Designing a minibinder for a bacteriocin-protection protein

The surface this binder covers is built around a strand running through the middle of the target. Hydrophobic side chains and exposed backbone lie along it, and loops and short helices rich in lysine, arginine and histidine surround it. The target is a bacteriocin-protection protein, possibly just one domain of it, and the binder is a helical miniprotein of 81 residues. Every structure and binding effect described here is a computational prediction, not a measurement.

Target sequence: MEIGKTIWFKSRKDFRKWLQKNNNRKEYLWLGFYKRHIKKTGILYPEAVEEALCFGWIDGILKRIDDQKHVIRFSPRRPKSVWSPHNINRVKKLIKQKKMRKASRQIIPQPILKKLEK

Starting binder: DEEEELEKLKRRVIEFLKRKGESLETIIDLIEEATEENVENSAEVFVKKLRKKFGGNPIISFLKKKALEYDPFSFYYILQQ

Co-folded model of the target and the binder:
Amino acid sequence: MEIGKTIWFKSRKDFRKWLQKNNNRKEYLWLGFYKRHIKKTGILYPEAVEEALCFGWIDGILKRIDDQKHVIRFSPRRPKSVWSPHNINRVKKLIKQKKMRKASRQIIPQPILKKLEK
Amino acid sequence: DEEEELEKLKRRVIEFLKRKGESLETIIDLIEEATEENVENSAEVFVKKLRKKFGGNPIISFLKKKALEYDPFSFYYILQQ
Repeated sequence: MEIGKTIWFKSRKDFRKWLQKNNNRKEYLWLGFYKRHIKKTGILYPEAVEEALCFGWIDGILKRIDDQKHVIRFSPRRPKSVWSPHNINRVKKLIKQKKMRKASRQIIPQPILKKLEK
Repeated sequence: DEEEELEKLKRRVIEFLKRKGESLETIIDLIEEATEENVENSAEVFVKKLRKKFGGNPIISFLKKKALEYDPFSFYYILQQ
């Protein structure tokens, strides 16, 4: 898959604003990230994943750009996607913080909902 | 103690890779291949690629468990800490 539209967000707040406007309008977005050994500028990967989960989006295809940078494709979560224990825990935290949107909570599969209640 | 054990295991993974002439760049390359091949279940693909490249051993078994627990790229991100 070729890299499409890419944004290098300066903060998680900017990505959240994009998701607020576009989560129901756009099919994907490539996010740019610097590797950890590079001086930190912009959004961090864990921050991006948390914001995406709030809107029912998930990270997917990774593409390496060079020694300093990579891009990751974010898109709406598909029915076939596997829920990792780590992402289940992220969602538990986001629900407690009241950051998860109603629409995103409503589409969580029943088996995952059971794990969230534990 | 869990943080201390994870830190010890991270060091073992990095040293294992170094002894094989590899690095964390090898891990991210395998993750890229895995997500391109099957984004819906990239963790299982990644684990298969790890085993094909490095064979079966305690370090690879550990990487497999963590990749399934954390997702491959989330775990790669932790290894860089």

The binder's second helix lies along the target strand at Ile61 to Arg64, the following loop reaches target Arg78, and the fifth helix sits against target Tyr45. All mutations are in the binder. Each mutant is compared with the reference, the best design so far, which is initially the starting binder.

What does T35S/E40D/Q80E do?

Prediction: It is tolerated, and the reference stays. Binder Ser35 keeps threonine's hydrogen bond to the backbone of target Leu62, and Asp40 keeps the salt bridge to target Arg78. Binder Glu80 still bonds to the target's Arg36 backbone. Preserving these polar interactions probably explains the even result.

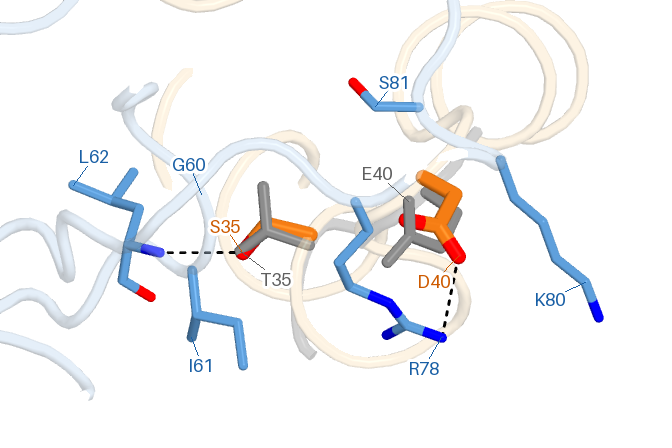
E40D and T35S near target Leu62 and Arg78, with old side chains gray, new ones orange and target residues blue. Each close-up shows one of several predicted models, with close polar atoms joined by dashes; the discussion ignores those that don't recur across predictions.

How about T35E/E40R?

Prediction: This greatly diminishes binding, and no reliable bound structure emerges. Plausibly, binder Arg40 is repelled by target Arg78, while Glu35 fits poorly where a small hydroxyl meets the target backbone.

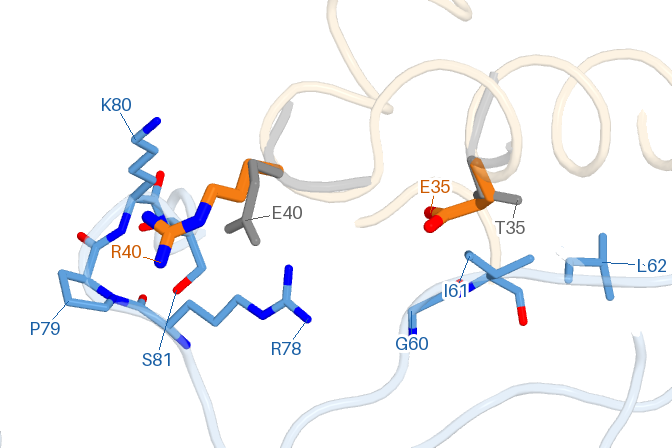
E40R and T35E overlaid on the reference pose, near target Ile61, Leu62 and Arg78.

What happens with E36D/N41D?

Prediction: Binding is expected to weaken. Both new aspartates pair with target Arg78, but binder position 36 gives up its links to target Met1 and Lys63. Packing on target Leu62 also thins, so the new pairs may come at the second helix's expense.

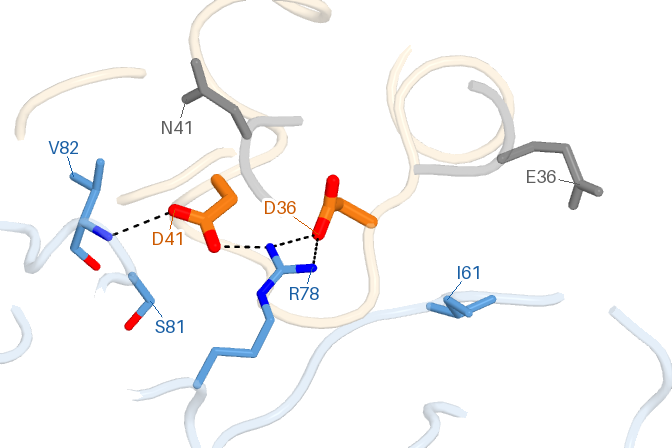
E36D and N41D near target Ile61, Arg78 and Val82, with the old binder overlaid on the new pose.

How does L68Q/F73V/Y77L fare?

Prediction: A large loss. In the fifth helix, Val73 no longer reaches target His70, and Leu77 loses tyrosine's contacts with target Arg36 and Pro46. The smaller side chains probably cover this patch less well. Binder position 68 only grazes the target either way.

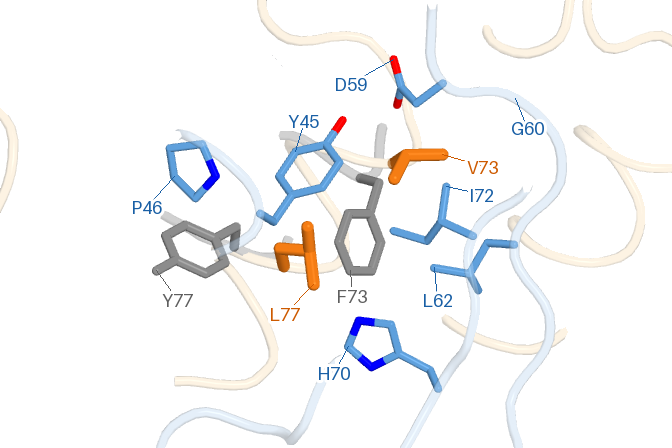
F73V and Y77L near target Tyr45, Pro46 and His70.

And E25Y/V39M?

Prediction: This should be a much weaker binder. Tyr25 trades salt bridges with target Lys35 and Arg64 for packing on target Asp67. In the binder's loop, Met39 keeps target Ile61 but loses valine's contact with target Gly60. Either change could be responsible.

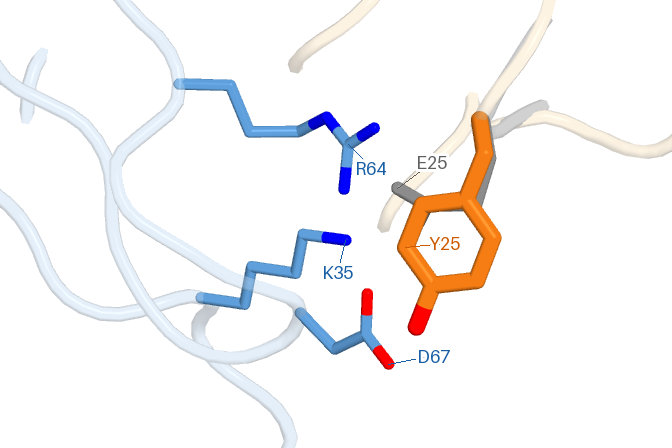
E25Y near target Lys35, Arg64 and Asp67.

What comes of T35V/S74M/Q80N?

Prediction: The combination is severely damaging. Binder Val35 has no hydroxyl for the target's Leu62 backbone, and Met74 exchanges a hydrogen bond to target Arg90 for packing around target Tyr45. Binder Asn80 shifts from target Arg36 to Lys35. The added packing apparently cannot replace the lost bonds.

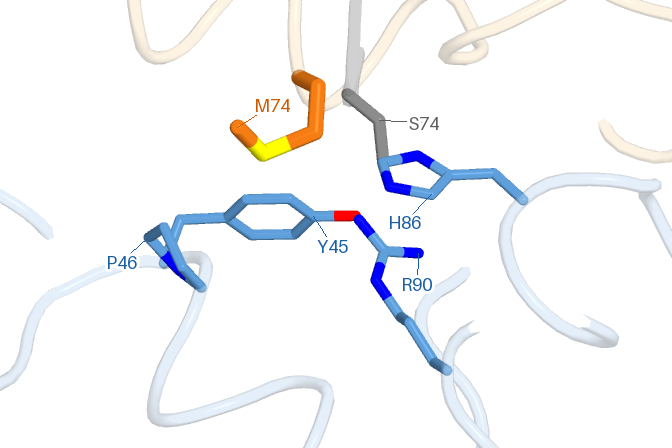
S74M near target Tyr45, Pro46, His86 and Arg90.

Does D71E/Y77N change the fit?

Prediction: Binding falls sharply. Binder Glu71 adds a hydrogen bond to target Asn87 and a salt bridge to Arg90, but Asn77 lets go of target Arg36 and Pro46. The missing aromatic ring is the likelier cause.

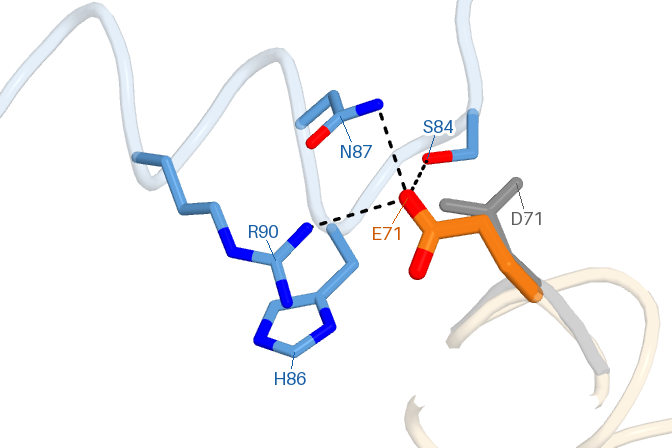
D71E near target Ser84, Asn87 and Arg90.

What about E32D/E36D/Q81A?

Prediction: Another large loss, which the contacts do little to explain. Both aspartates on the second helix pair with target Lys63 and keep their bonds to the target backbone, while binder position 81 stays peripheral. Aspartate's lower helix propensity may contribute.

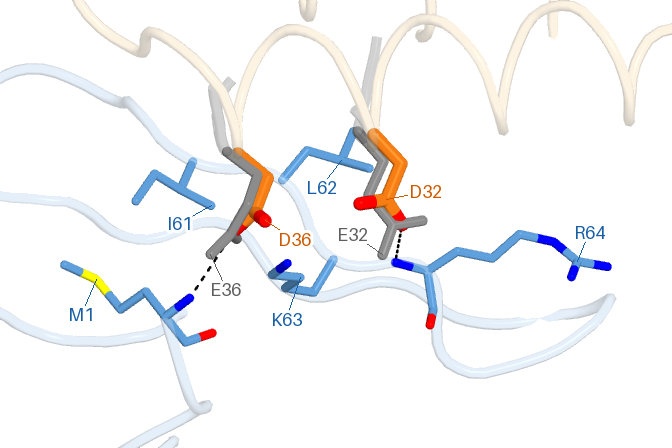
E32D and E36D near target Met1, Lys63 and Arg64.

Where does V39I/D71L/Y77G lead?

Prediction: To a far weaker binder, with no dependable docked model. Gly77 removes the ring that lies on target Tyr45 and Pro46, and may loosen the binder's helix. Leu71 cannot keep aspartate's bond to target Ser84, and Ile39 adds bulk beside target Gly60.

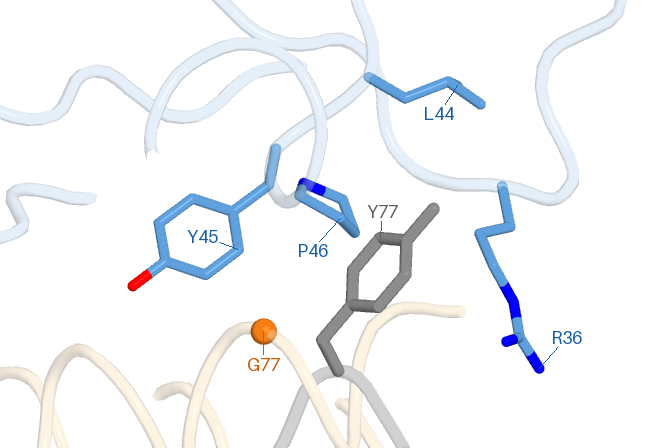
Y77G near target Arg36, Tyr45 and Pro46.

What is the effect of F73M/Q80R?

Prediction: It diminishes binding. Binder Met73 touches the same target residues as phenylalanine, but Arg80 and Tyr77 both lose packing on target Arg36. Placing a positive charge beside that arginine may be the problem.

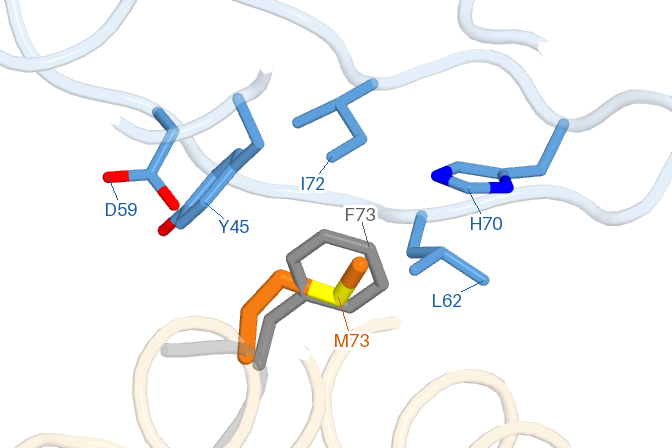
F73M near target Tyr45, Leu62, His70 and Ile72.

How does I28Y/D71G/F73N compare?

Prediction: It is advantageous and becomes the reference. Binder Asn73 still packs on target Tyr45, Leu62 and Ile72, and adds hydrogen bonds to target Asp59 and the Gly60 backbone. This seemingly hydrophobic pocket has polar partners that phenylalanine cannot satisfy. Binder Tyr28 packs on target Arg64 instead of Leu62, and Gly71 drops the bond to target Ser84. No single mutation can be given the credit.

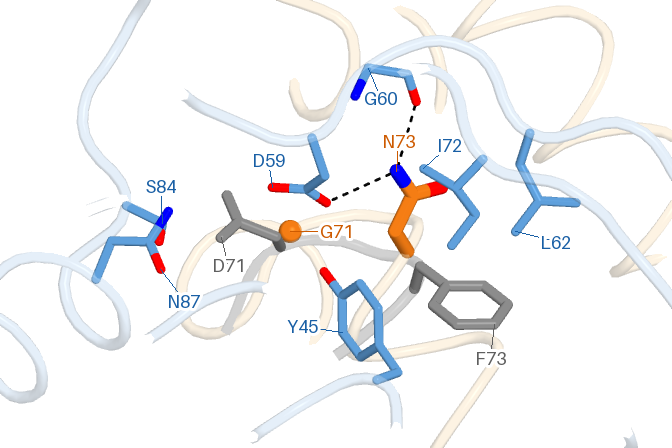
F73N and D71G near target Tyr45, Asp59, Gly60 and Ser84.

What does Y28L/T35S/N73R bring?

Prediction: A loss, even though binder Arg73 forms a salt bridge with target Asp59 and Ser35 keeps its contacts. Binder Leu28 moves off target Arg64, and Glu32 loses its salt bridge there, which may outweigh the new pair.

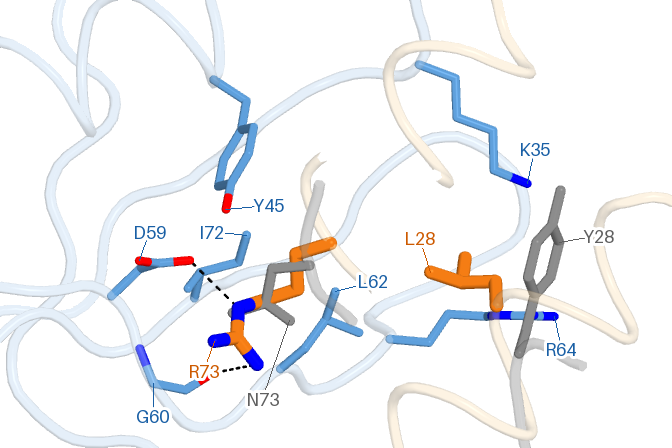
N73R and Y28L near target Asp59, Leu62 and Arg64.

How does L6Y/E40D perform?

Prediction: It boosts binding and takes over as the reference. Binder Asp40 makes the same contacts as glutamate, and Tyr6, in the first helix, only brushes target Arg36 and His86. Nearby, binder Glu3 gains a salt bridge to target Arg36. That could help, though the contacts leave the cause uncertain.

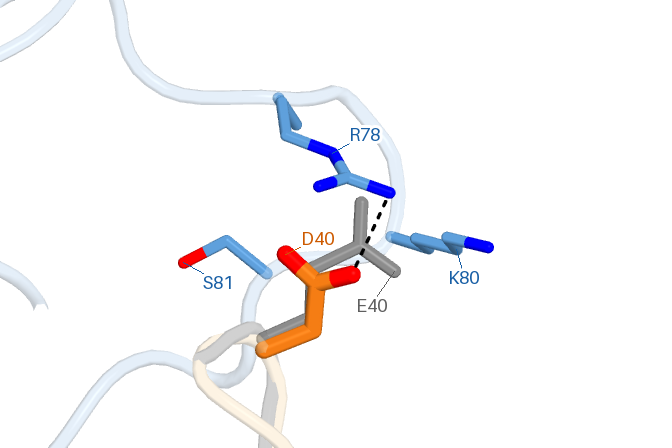
E40D near target Arg78, Lys80 and Ser81.

What follows from E32F/E36P/Q80F?

Prediction: Heavy damage, with no credible complex. The mutations remove the acids that pair with target Arg64 and Lys63, along with the amide that bonds to target Arg36. Proline may also distort the binder's second helix.

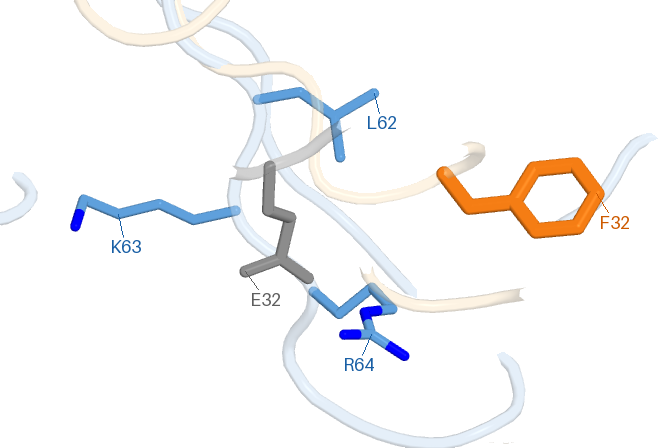
E32F overlaid on the reference pose, near target Leu62, Lys63 and Arg64.

What about D40A/Y76S?

Prediction: Binding drops steeply. Binder Ala40 loses the salt bridge to target Arg78 and most of its hold on that loop. Binder Tyr76 spans target Leu62, Arg64 and His70 in the reference, whereas serine makes no lasting contact. Both losses probably matter.

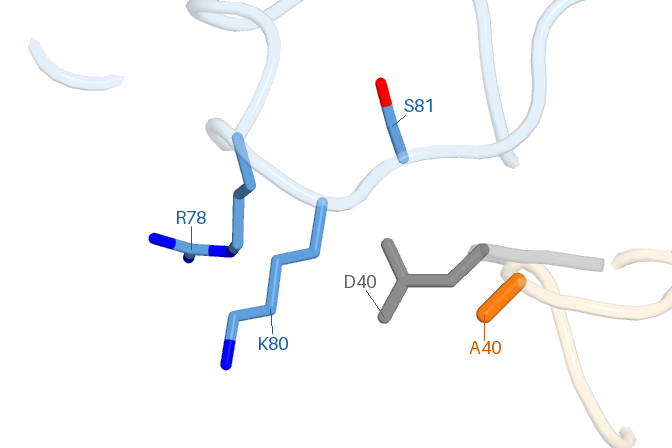
D40A near target Arg78, Lys80 and Ser81.

How does E36I/E69M turn out?

Prediction: A weaker binder is expected. Ile36 forfeits the bonds to target Met1 and Lys63, and contacts shift along the binder's adjoining loop. Met69 keeps its backbone bond to target His86, so suspicion falls on position 36.

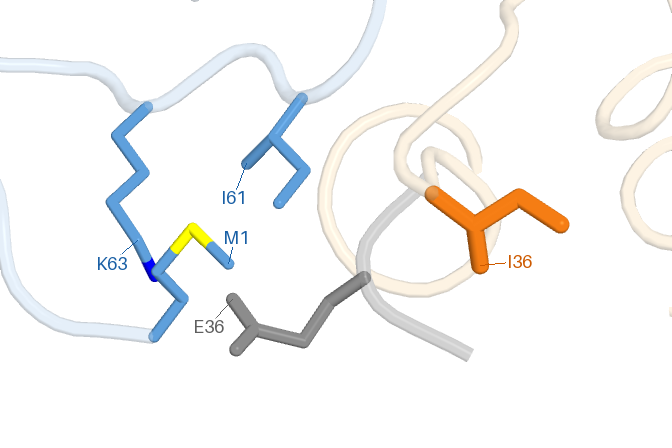
E36I near target Met1, Ile61 and Lys63.

What does E2G/E25Y/E69R do?

Prediction: Binding is essentially unchanged, so the reference stands. Binder position 2 hardly meets the target, and Arg69 still holds target His86 through backbone alone. Tyr25 swaps a salt bridge with target Arg64 for a hydrogen bond to Asp67. The earlier E25Y/V39M loss may therefore owe more to Met39, though the reference has since changed.

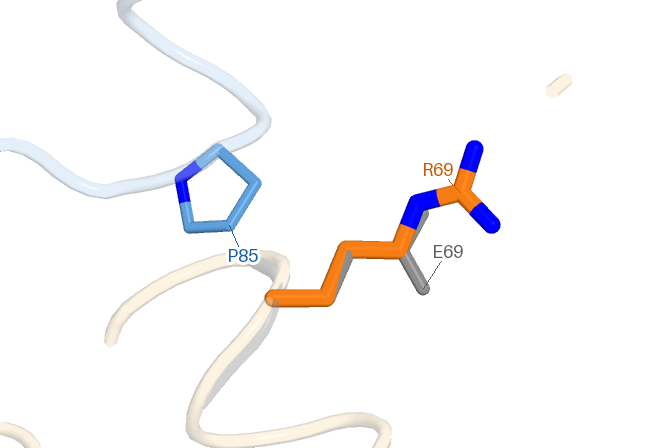
E69R near target Pro85.

And D40Y/N73T/Y76H?

Prediction: This is highly damaging. Binder Tyr40 packs along the target loop but cannot form the Arg78 salt bridge. Thr73 loses the hydrogen bond to target Asp59, and His76 retains only target Leu62. The cost may be spread over all three sites.

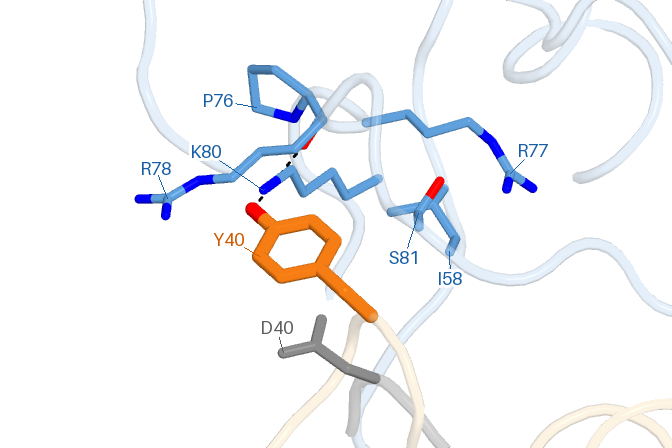
D40Y near target Arg77, Arg78 and Ser81.

What happens with E7D/E36L/Y76E?

Prediction: A large loss. Binder Asp7 preserves the salt bridge to target Arg36, but Leu36 abandons target Met1 and Lys63, and Glu76 no longer covers target Arg64 or His70. Even beside an arginine, an acid seems a poor substitute for this ring.

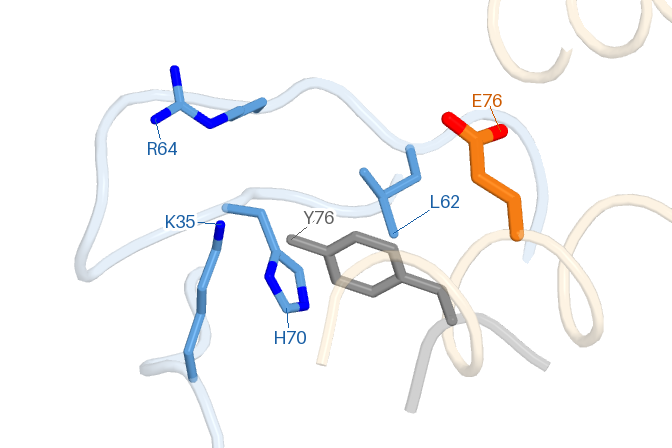
Y76E near target Leu62, Arg64 and His70.

The best design overall carries L6Y/I28Y/E40D/D71G/F73N. It is predicted to bind far better than the starting binder, and its interface is modelled with confidence.

Final binder: DEEEEYEKLKRRVIEFLKRKGESLETIYDLIEEATEENVDNSAEVFVKKLRKKFGGNPIISFLKKKALEYGPNSFYYILQQ

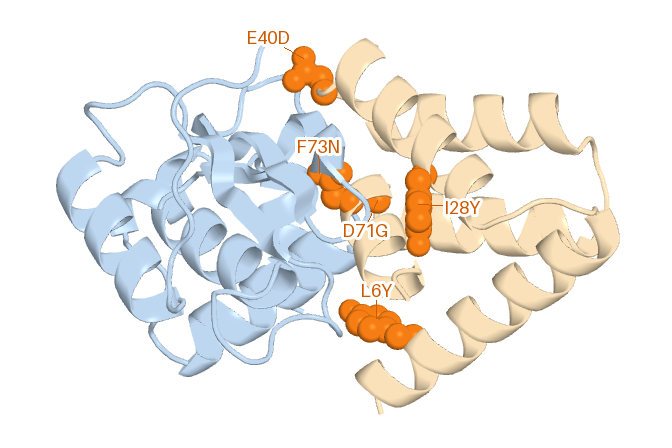
The final complex, with the target pale blue, the binder pale orange and side chains that differ from the start as orange spheres.

Because the mutations come in groups, the lessons for individual positions are inferences. The predictions favor acids facing the target's basic residues: binder Glu32 at Arg64, Glu36 at Lys63, and Asp or Glu at binder position 40 beside Arg78. Acids on the first helix can also reach target Arg36. Along the target strand, they favor a small hydroxyl at binder position 35 and a compact valine at 39.

The preferred aromatics are binder Tyr76 over target Leu62 and His70, Tyr77 over target Tyr45 and Pro46, and possibly Tyr28 against target Arg64. At binder position 73, asparagine offers both packing and hydrogen bonds to target Asp59 and Gly60. Binder positions 2, 25 and 69 look more forgiving.

The predictions argue against shrinking Tyr76 or Tyr77, replacing Glu36 even with aspartate, removing the acid at position 40, or bringing arginine up against the target's own arginines.